A leucine on one of the target's helices meets the starting binder in two ways: its backbone takes a hydrogen bond from an arginine, and nonpolar side chains pack against it. The target is an MPN domain-containing protein from Bacillota, possibly one domain of it, and the binder is an 89-residue minibinder. Every structure and binding effect described here comes from computation, not measurement.

Target: MSLFRKSHLQVIKDTGVYLSVNNKVSRPQDIIDMVSALFPEINYGVEERFIVLFLDTKNTYLNGEVISIGSLNASIVHPREVFKRALLYNSASIVCVHNHPSGVTTPSKEDDSITQRLDEAGRLLGIPVIDHIIVGDNNYYSFKEDNKL

Starting binder: GVEEIKQKIKDTKKRRKRAAKGLKRFKKLVAAYRAKGMLDDDDKKEAKEIIEAYEFAIMLFDVAIEVYKILLKEQIEEEKEEGGDGKHN

Predicted structure:
């Protein structure tokens, strides 16, 4: 008799949805798995989506939101709106995720600028940006792994 | 709790006040140097960046104060209801 263990059976704190993904963030793959389960459009949508995951002091998922669809710039992904939500959810930290429909994960200058502004806001408010992940075709880019966070 | 949120508001208002005072002082310095013709193009760019950094911090502190006031009101109402207005033994 073989015990078949579900390795990621976790309760996601959202309206009655149970997902078998790890609800704790410790590395980029945890973020990718979580986002793929919660926001599957990020893997096959034709538009860019900018998603923020809000975490507690244990790096456990509290909430997640699509902040922008269509384009990434400072007027649409505004630190004010991201951190208003982070404060309302009593977040200890956040993670950002967006896709490039092209499949190429190299960050644009706008991606760099938005990341820097969110990092600055997080440092000021004591709600750090843990990472920013760009999702492409079967790969990802992590700003933290590239020492830009 | 209520007292923790009140302390966050107090601390954030203090940080905002310091940032606003710093911005006012810095703008005054820039204006004095401009009046003397002592700002080259690199100085002007640097001054703009510093002003924008102050304004960004002030905006974020204003957001935090706004949210903490909402949370405070909710926490006060919650503690009144738990304190026996309609519950209790």
């Amino acid at each position: 008799m073989s015990l078949f263990r579900k390795s990621h059976l976790q309760v996601i704190k959202d309206t009655g949805v149970y997902l078998s993904v790890n609800n704790k963030v410790s590395r980029p793959q945890d973020i990718i798995d979580m986002v793929s389960a919660l926001f599957p459009e990020i893997n096959y949508g034709v538009e860019e989506r900018f998603i923020v995951l809000f975490l507690d002091t244990k790096n456990t998922y509290l909430n997640g939101e699509v902040i922008s669809i269509g384009s990434l710039n400072a007027s649409i992904v505004h630190p004010r709106e991201v951190f208003k939500r982070a404060l309302l959810y009593n977040s200890a930290s956040i993670v950002c995720v967006h896709n490039h429909p092209s499949g190429v994960t190299t960050p644009s200058k706008e991606d760099d600028s938005i990341t820097q502004r969110l990092d600055e806001a997080g440092r000021l408010l004591g709600i750090p940006v843990i990472d920013h992940i760009i999702v492409g075709d079967n790969n990802y880019y992590s700003f933290k792994e590239d020492n830009k966070l | 709790g209520v007292e923790e949120i009140k302390q966050k508001i107090k601390d954030t208002k203090k940080r905002r006040k310091r940032a606003a005072k710093g911005l006012k002082r810095f703008k005054k310095l820039v204006a004095a140097y401009r009046a003397k013709g002592m700002l080259d193009d690199d100085d002007k760019k640097e001054a703009k960046e510093i002003i924008e950094a102050y304004e960004f911090a002030i905006m974020l502190f204003d957001v935090a104060i706004e949210v903490y006031k909402i949370l405070l009101k909710e926490q006060i109402e919650e503690e009144k209801e738990e304190g026996g207005d309609g519950k209790h033994n």

That leucine is target L124, and the arginine is R15 on the binder's first helix. The binder's second helix supplies the packing: F56, A57 and L60 lie around target A121 and L124, while M59, V63, V67 and Y68 lie along target R80, K84, L87 and L88. Binder E66 forms a salt bridge with target R80. Each round edits the working design, the best one so far.

## Round 1

For the R15Q, F56H and L60A variant, we'd expect binding to be far weaker than the working design's. No reliable pose emerges. R15 bonds to target L124, F56 packs against target P79, R117, E120 and A121, and L60 covers target A121, L124 and L125. Shorter or more polar replacements probably weaken this whole cluster.

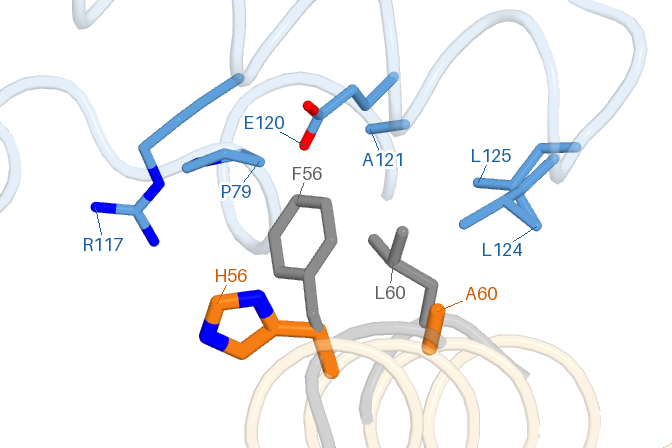
F56H and L60A overlaid on the earlier pose near target P79, A121 and L124, with old side chains gray, new ones orange and target residues blue. Each close-up shows one of several predicted models, with close polar atoms joined by dashes; only those that persist from model to model count as bonds in the text.

## Round 2

According to the structural model, making F56V, L60F and F61Q greatly decreases binding, leaving the complex unresolved. Valine has less reach than F56, and a rigid ring may not fit where L60 meets target A121. F61 only grazes target L124 and L125, though its share of the loss is unknown.

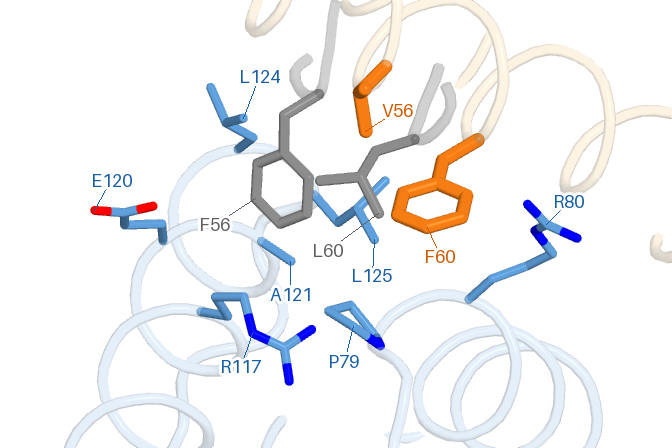
L60F and F56V near target P79, A121, L124 and L125.

## Round 3

If you make L60T and V63I in this binder, predicted binding goes down steeply, with no dependable placement. Threonine brings a short, polar side chain to the nonpolar patch under L60. Isoleucine adds a carbon where V63 already rests against target R80 and K84, and may crowd them.

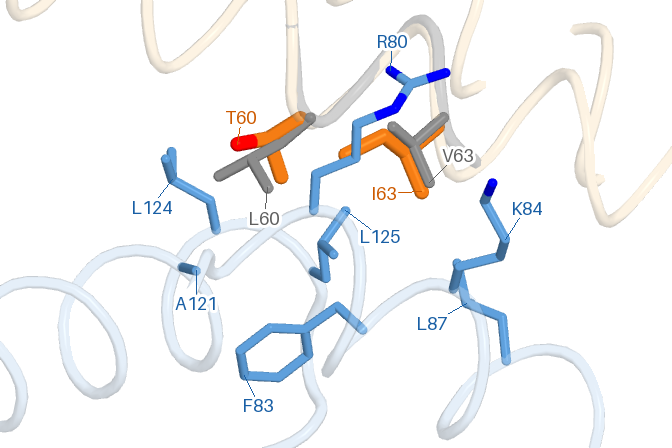
L60T and V63I overlaid on the earlier pose near target R80, K84, A121 and L125.

## Round 4

With F56L and E66K, the computed affinity falls sharply, and the binder finds no convincing pose. Leucine keeps position 56 nonpolar but shrinks it. Lysine puts a positive charge where E66 pairs with target R80, so repulsion is a plausible cause, although the edits are not tested apart.

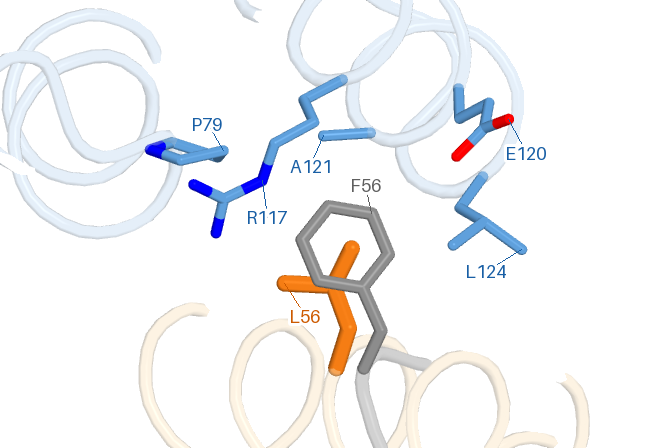
F56L near target P79, R117, E120 and A121.

## Round 5

R15M and E66Y: predicted binding deteriorates severely versus the working design. Methionine cannot donate arginine's hydrogen bond to the backbone of target L124, and tyrosine has no charge to offer target R80. Losing these polar links together may be why the model cannot place the binder.

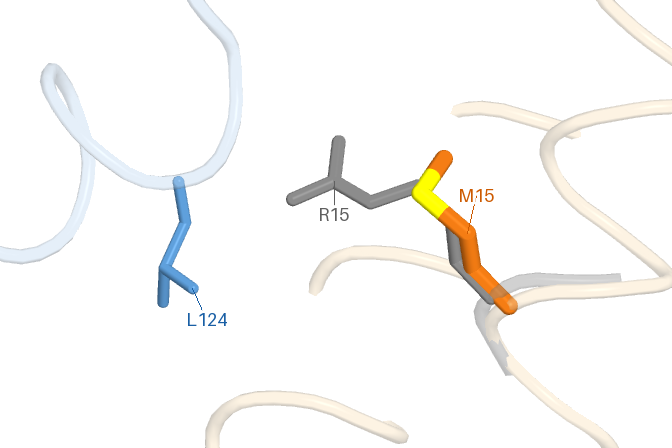
R15M overlaid on the earlier pose beside target L124.

## Round 6

For the E66L and L71R variant, we'd expect much weaker binding, and its position on the target is uncertain. Leucine cannot keep the salt bridge to target R80. L71 only brushes target L87 and L88, nonpolar neighbours that may suit a charged arginine poorly. The starting binder remains the working design.

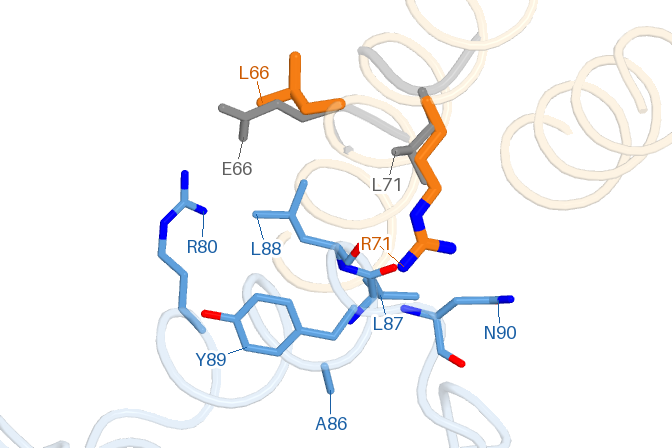
L71R and E66L overlaid on the earlier pose near target R80, L87 and L88.

## Round 7

According to the structural model, the combination of Y33K, F56L and L60M increases binding. M60 keeps target A121 and L125, gives up L124 and reaches target P79 and F83. L56 keeps target E120 and takes up L124, leaving P79, R117 and A121. Position 33 makes no lasting contact either way.

Unbranched, flexible methionine seems to reach further across the nonpolar patch while leucine covers its edge, though no single edit can be credited. F56L also appears in round 4, so its value may depend on its partners. All three edits enter the working design.

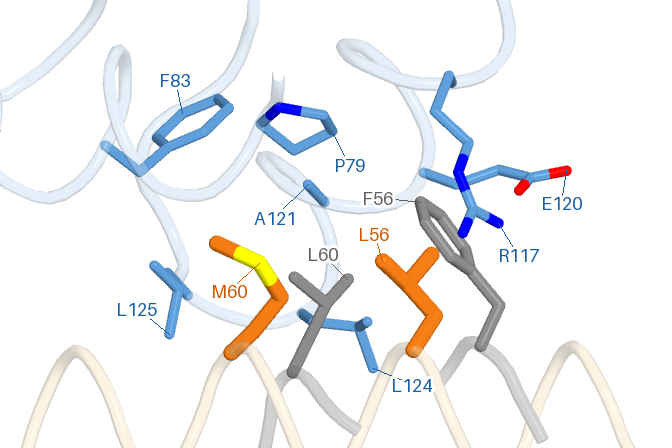
L60M and F56L near target P79, F83, A121, L124 and L125.

## Round 8

If you make L56M, E66L and L71I, predicted binding goes down heavily, and no clear pose remains. Methionine may pack differently from L56 against target E120 and L124. In this working design E66 merely skims target K84, and L71 skims target L87, so the contacts do little to explain so large a loss.

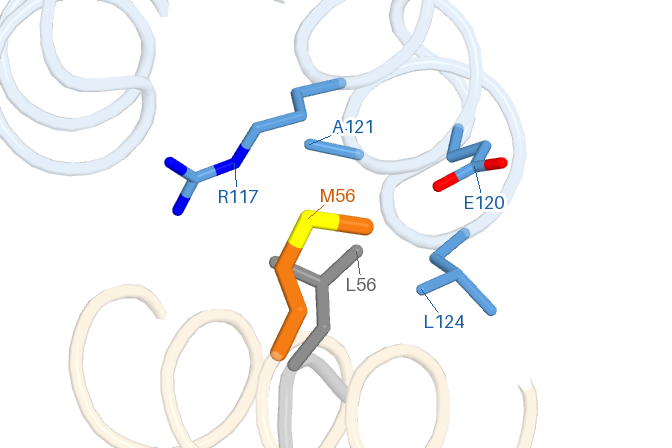
L56M near target R117, E120, A121 and L124.

## Round 9

With R15L, A64K and Y68F, the modelled affinity falls a long way, and the placement becomes unreliable. Leucine cannot bond to the backbone of target L124. A64 sits just within reach of target L87 and L125, where a long, charged lysine may not fit. Phenylalanine keeps the ring that Y68 lays against target L87 but drops its hydroxyl.

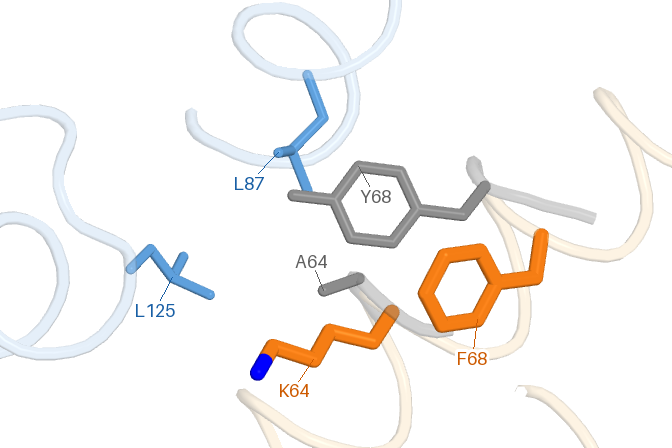
A64K and Y68F near target L87 and L125.

## Round 10

L56F and F61L: computed binding deteriorates greatly, with no trustworthy pose. Phenylalanine at 56 packs against the target in the starting binder, but here its neighbour is M60, and the two may compete for room near target P79. Alternatively, F61 may matter more than its faint contact with target L124 and L125 suggests.

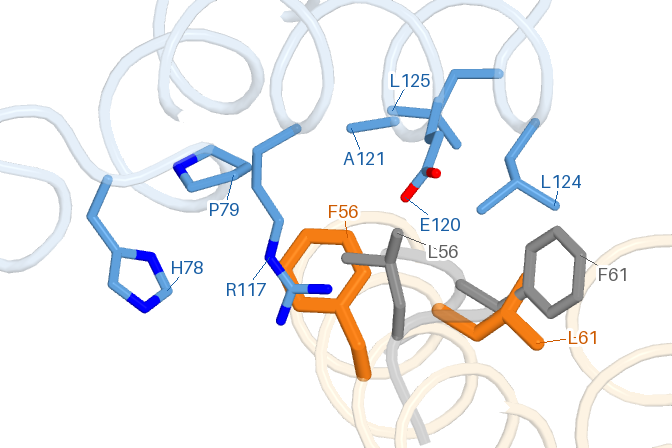
L56F and F61L overlaid on the earlier pose near target P79, L124 and L125.

## Round 11

For the L56K and M60F variant, we'd expect binding to be far weaker, and the model settles on no arrangement. Lysine might pair with target E120, but it puts a charge where L56 packs against target L124. Phenylalanine probably cannot follow methionine's path among target P79, F83, A121 and L125.

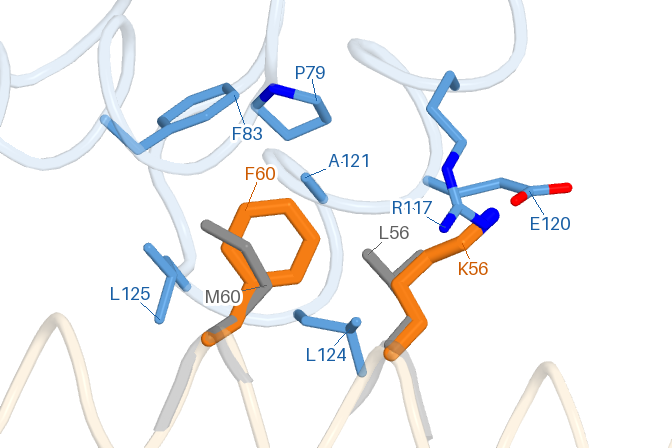
M60F and L56K overlaid on the earlier pose near target F83, E120, L124 and L125.

## Round 12

According to the structural model, making M60E and E66R sharply decreases binding and leaves the pose in doubt. Glutamate is about as long as methionine, but burying its charge against target F83 and L125 would be costly. Arginine reverses the charge at 66, near the target's positive K84.

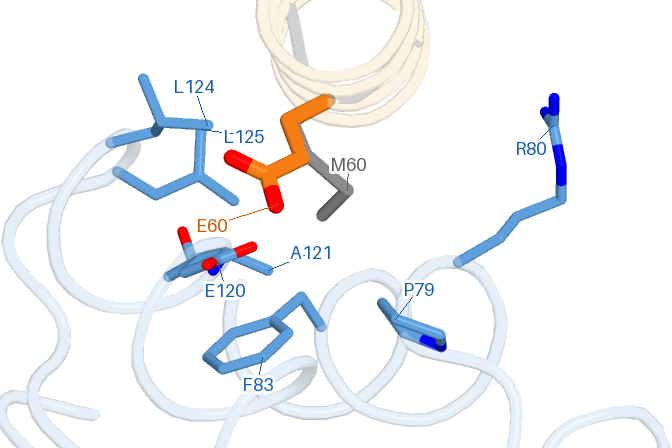
M60E overlaid on the earlier pose near target P79, F83, A121 and L125.

## Round 13

If you make R15Y and L56V, predicted binding goes down drastically, with no credible pose. Tyrosine is unlikely to reproduce arginine's bond to the backbone of target L124, and valine may be too short to span target E120 and L124 as leucine does. The round 7 variant remains the working design.

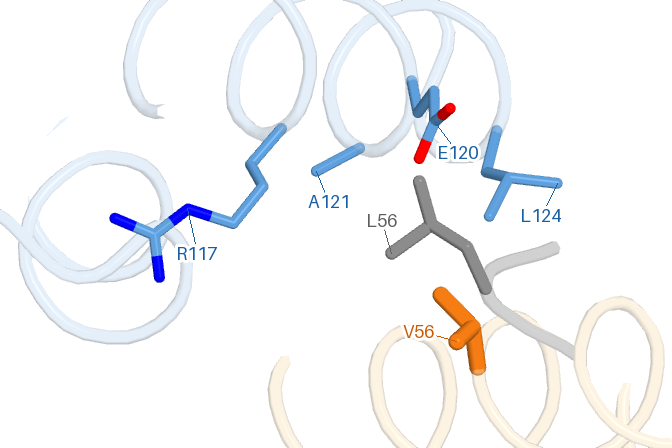
L56V near target E120, A121 and L124.

## Round 14

With A53S and H88N, the predicted affinity rises. A53 has no stable contact, whereas the serine hydroxyl forms a hydrogen bond to target E120, and nearby L56 now also packs against target P79. Binder position 88, in a loop, holds no contact before or after. The new bond is the likeliest explanation, though serine is not tested alone. Both edits are kept.

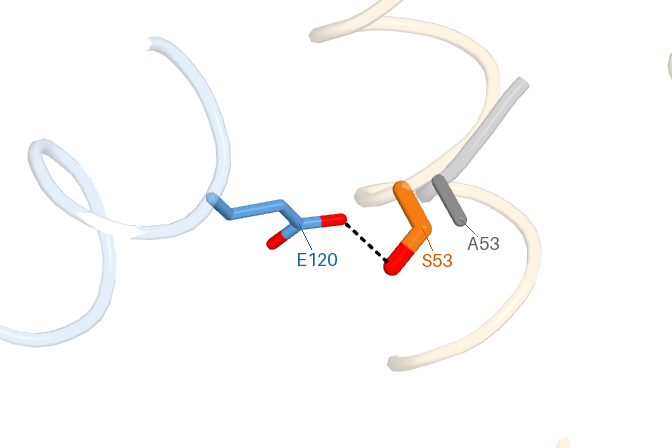
A53S beside target E120.

## Round 15

R18N and I58V: modelled binding improves over the working design. Neither position touches the target consistently, before or after, and binder M59 loses its packing against target R80. The contacts do not explain the gain; an effect on how the binder's helices sit together is one possibility. Both edits are carried forward.

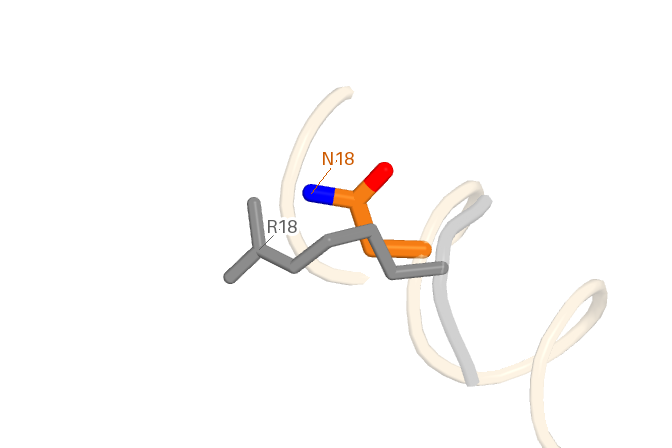
R18N, with no target residue close enough to be drawn.

## Round 16

For the D11N and E82T variant, we'd expect binding to be on par with the working design's. Each edit removes a negative charge, one from each helix, at a position with no sustained target contact in either form. The working design is unchanged.

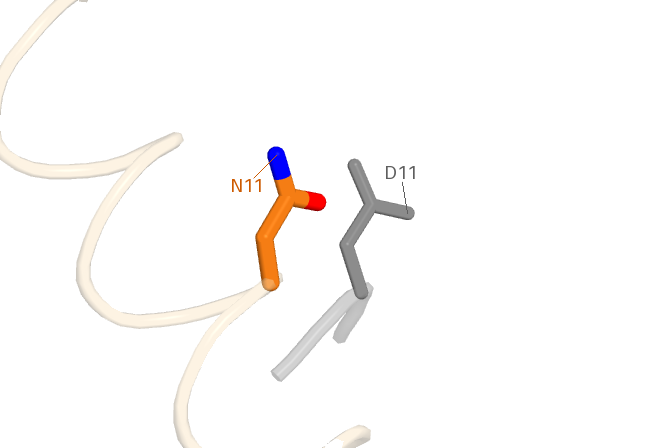
D11N, with no target residue near enough to show.

## Round 17

According to the structural model, the pair M60F and E66F greatly decreases binding, and no firm pose survives. Phenylalanine again replaces the flexible side chain lying against target P79, F83, A121 and L125. E66 once more forms a salt bridge with target R80 in the working design, and an uncharged ring cannot supply it.

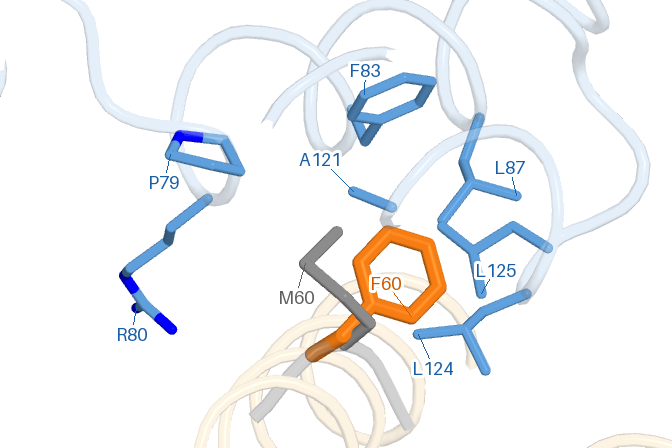
M60F overlaid on the earlier pose near target P79, F83, A121 and L125.

## Round 18

If you make R15L and V63P, predicted binding goes down steeply, and the binder cannot be placed with confidence. Leucine forfeits the hydrogen bond to target L124. Proline lacks a backbone NH and probably bends the helix just where V63 packs against target R80 and K84.

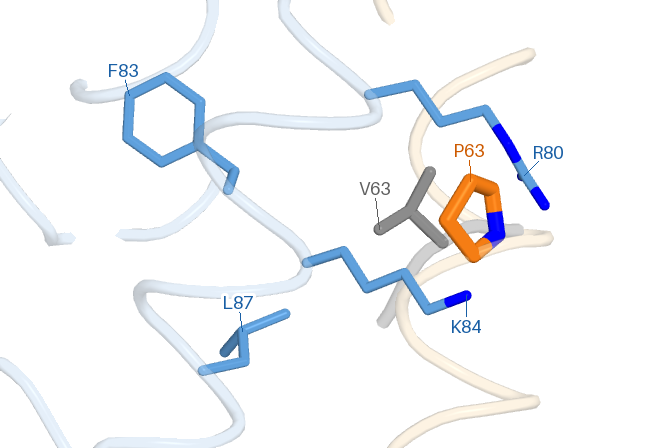
V63P overlaid on the earlier pose near target R80, F83, K84 and L87.

## What the target wants

The best design is the round 15 variant, carrying R18N, Y33K, A53S, F56L, I58V, L60M and H88N. It is predicted to bind far better than the starting binder, with a confidently modelled interface.

Final binder: GVEEIKQKIKDTKKRRKNAAKGLKRFKKLVAAKRAKGMLDDDDKKEAKEIIESYELAVMMFDVAIEVYKILLKEQIEEEKEEGGDGKNN

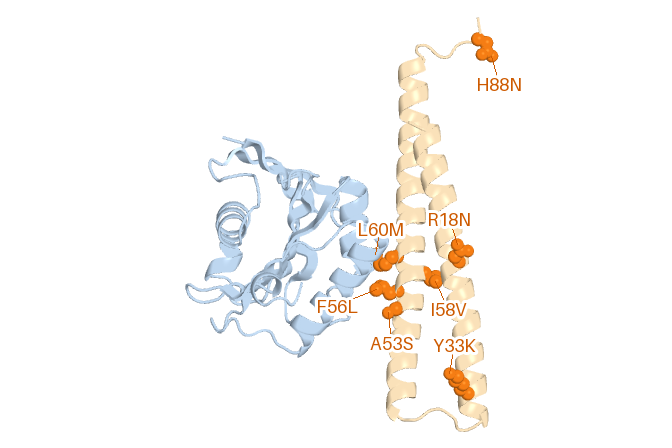
The final complex, with the target pale blue, the binder pale orange and side chains that differ from the start as orange spheres.

The predictions favor a nonpolar centre of medium-sized side chains: methionine at binder position 60 against target P79, F83, A121 and L125, paired with leucine at 56 against target P79, E120, A121 and L124. Binder A57 adds packing on target L124, M59 on H78, V63 on R80 and K84, V67 on K84, L87 and L88, and Y68 on L87.

Around this centre they favor matched polar partners: arginine at 15 for the backbone of target L124, serine at 53 for target E120, and glutamate at 66 for target R80. Every variant that replaces R15 or E66 is predicted to bind far worse, as are those with a small, aromatic or charged residue at 60, a short or polar one at 56, lysine at 64, or isoleucine or proline at 63. These edits always come with others, so the warnings are firmest where they recur, at positions 15, 56, 60 and 66.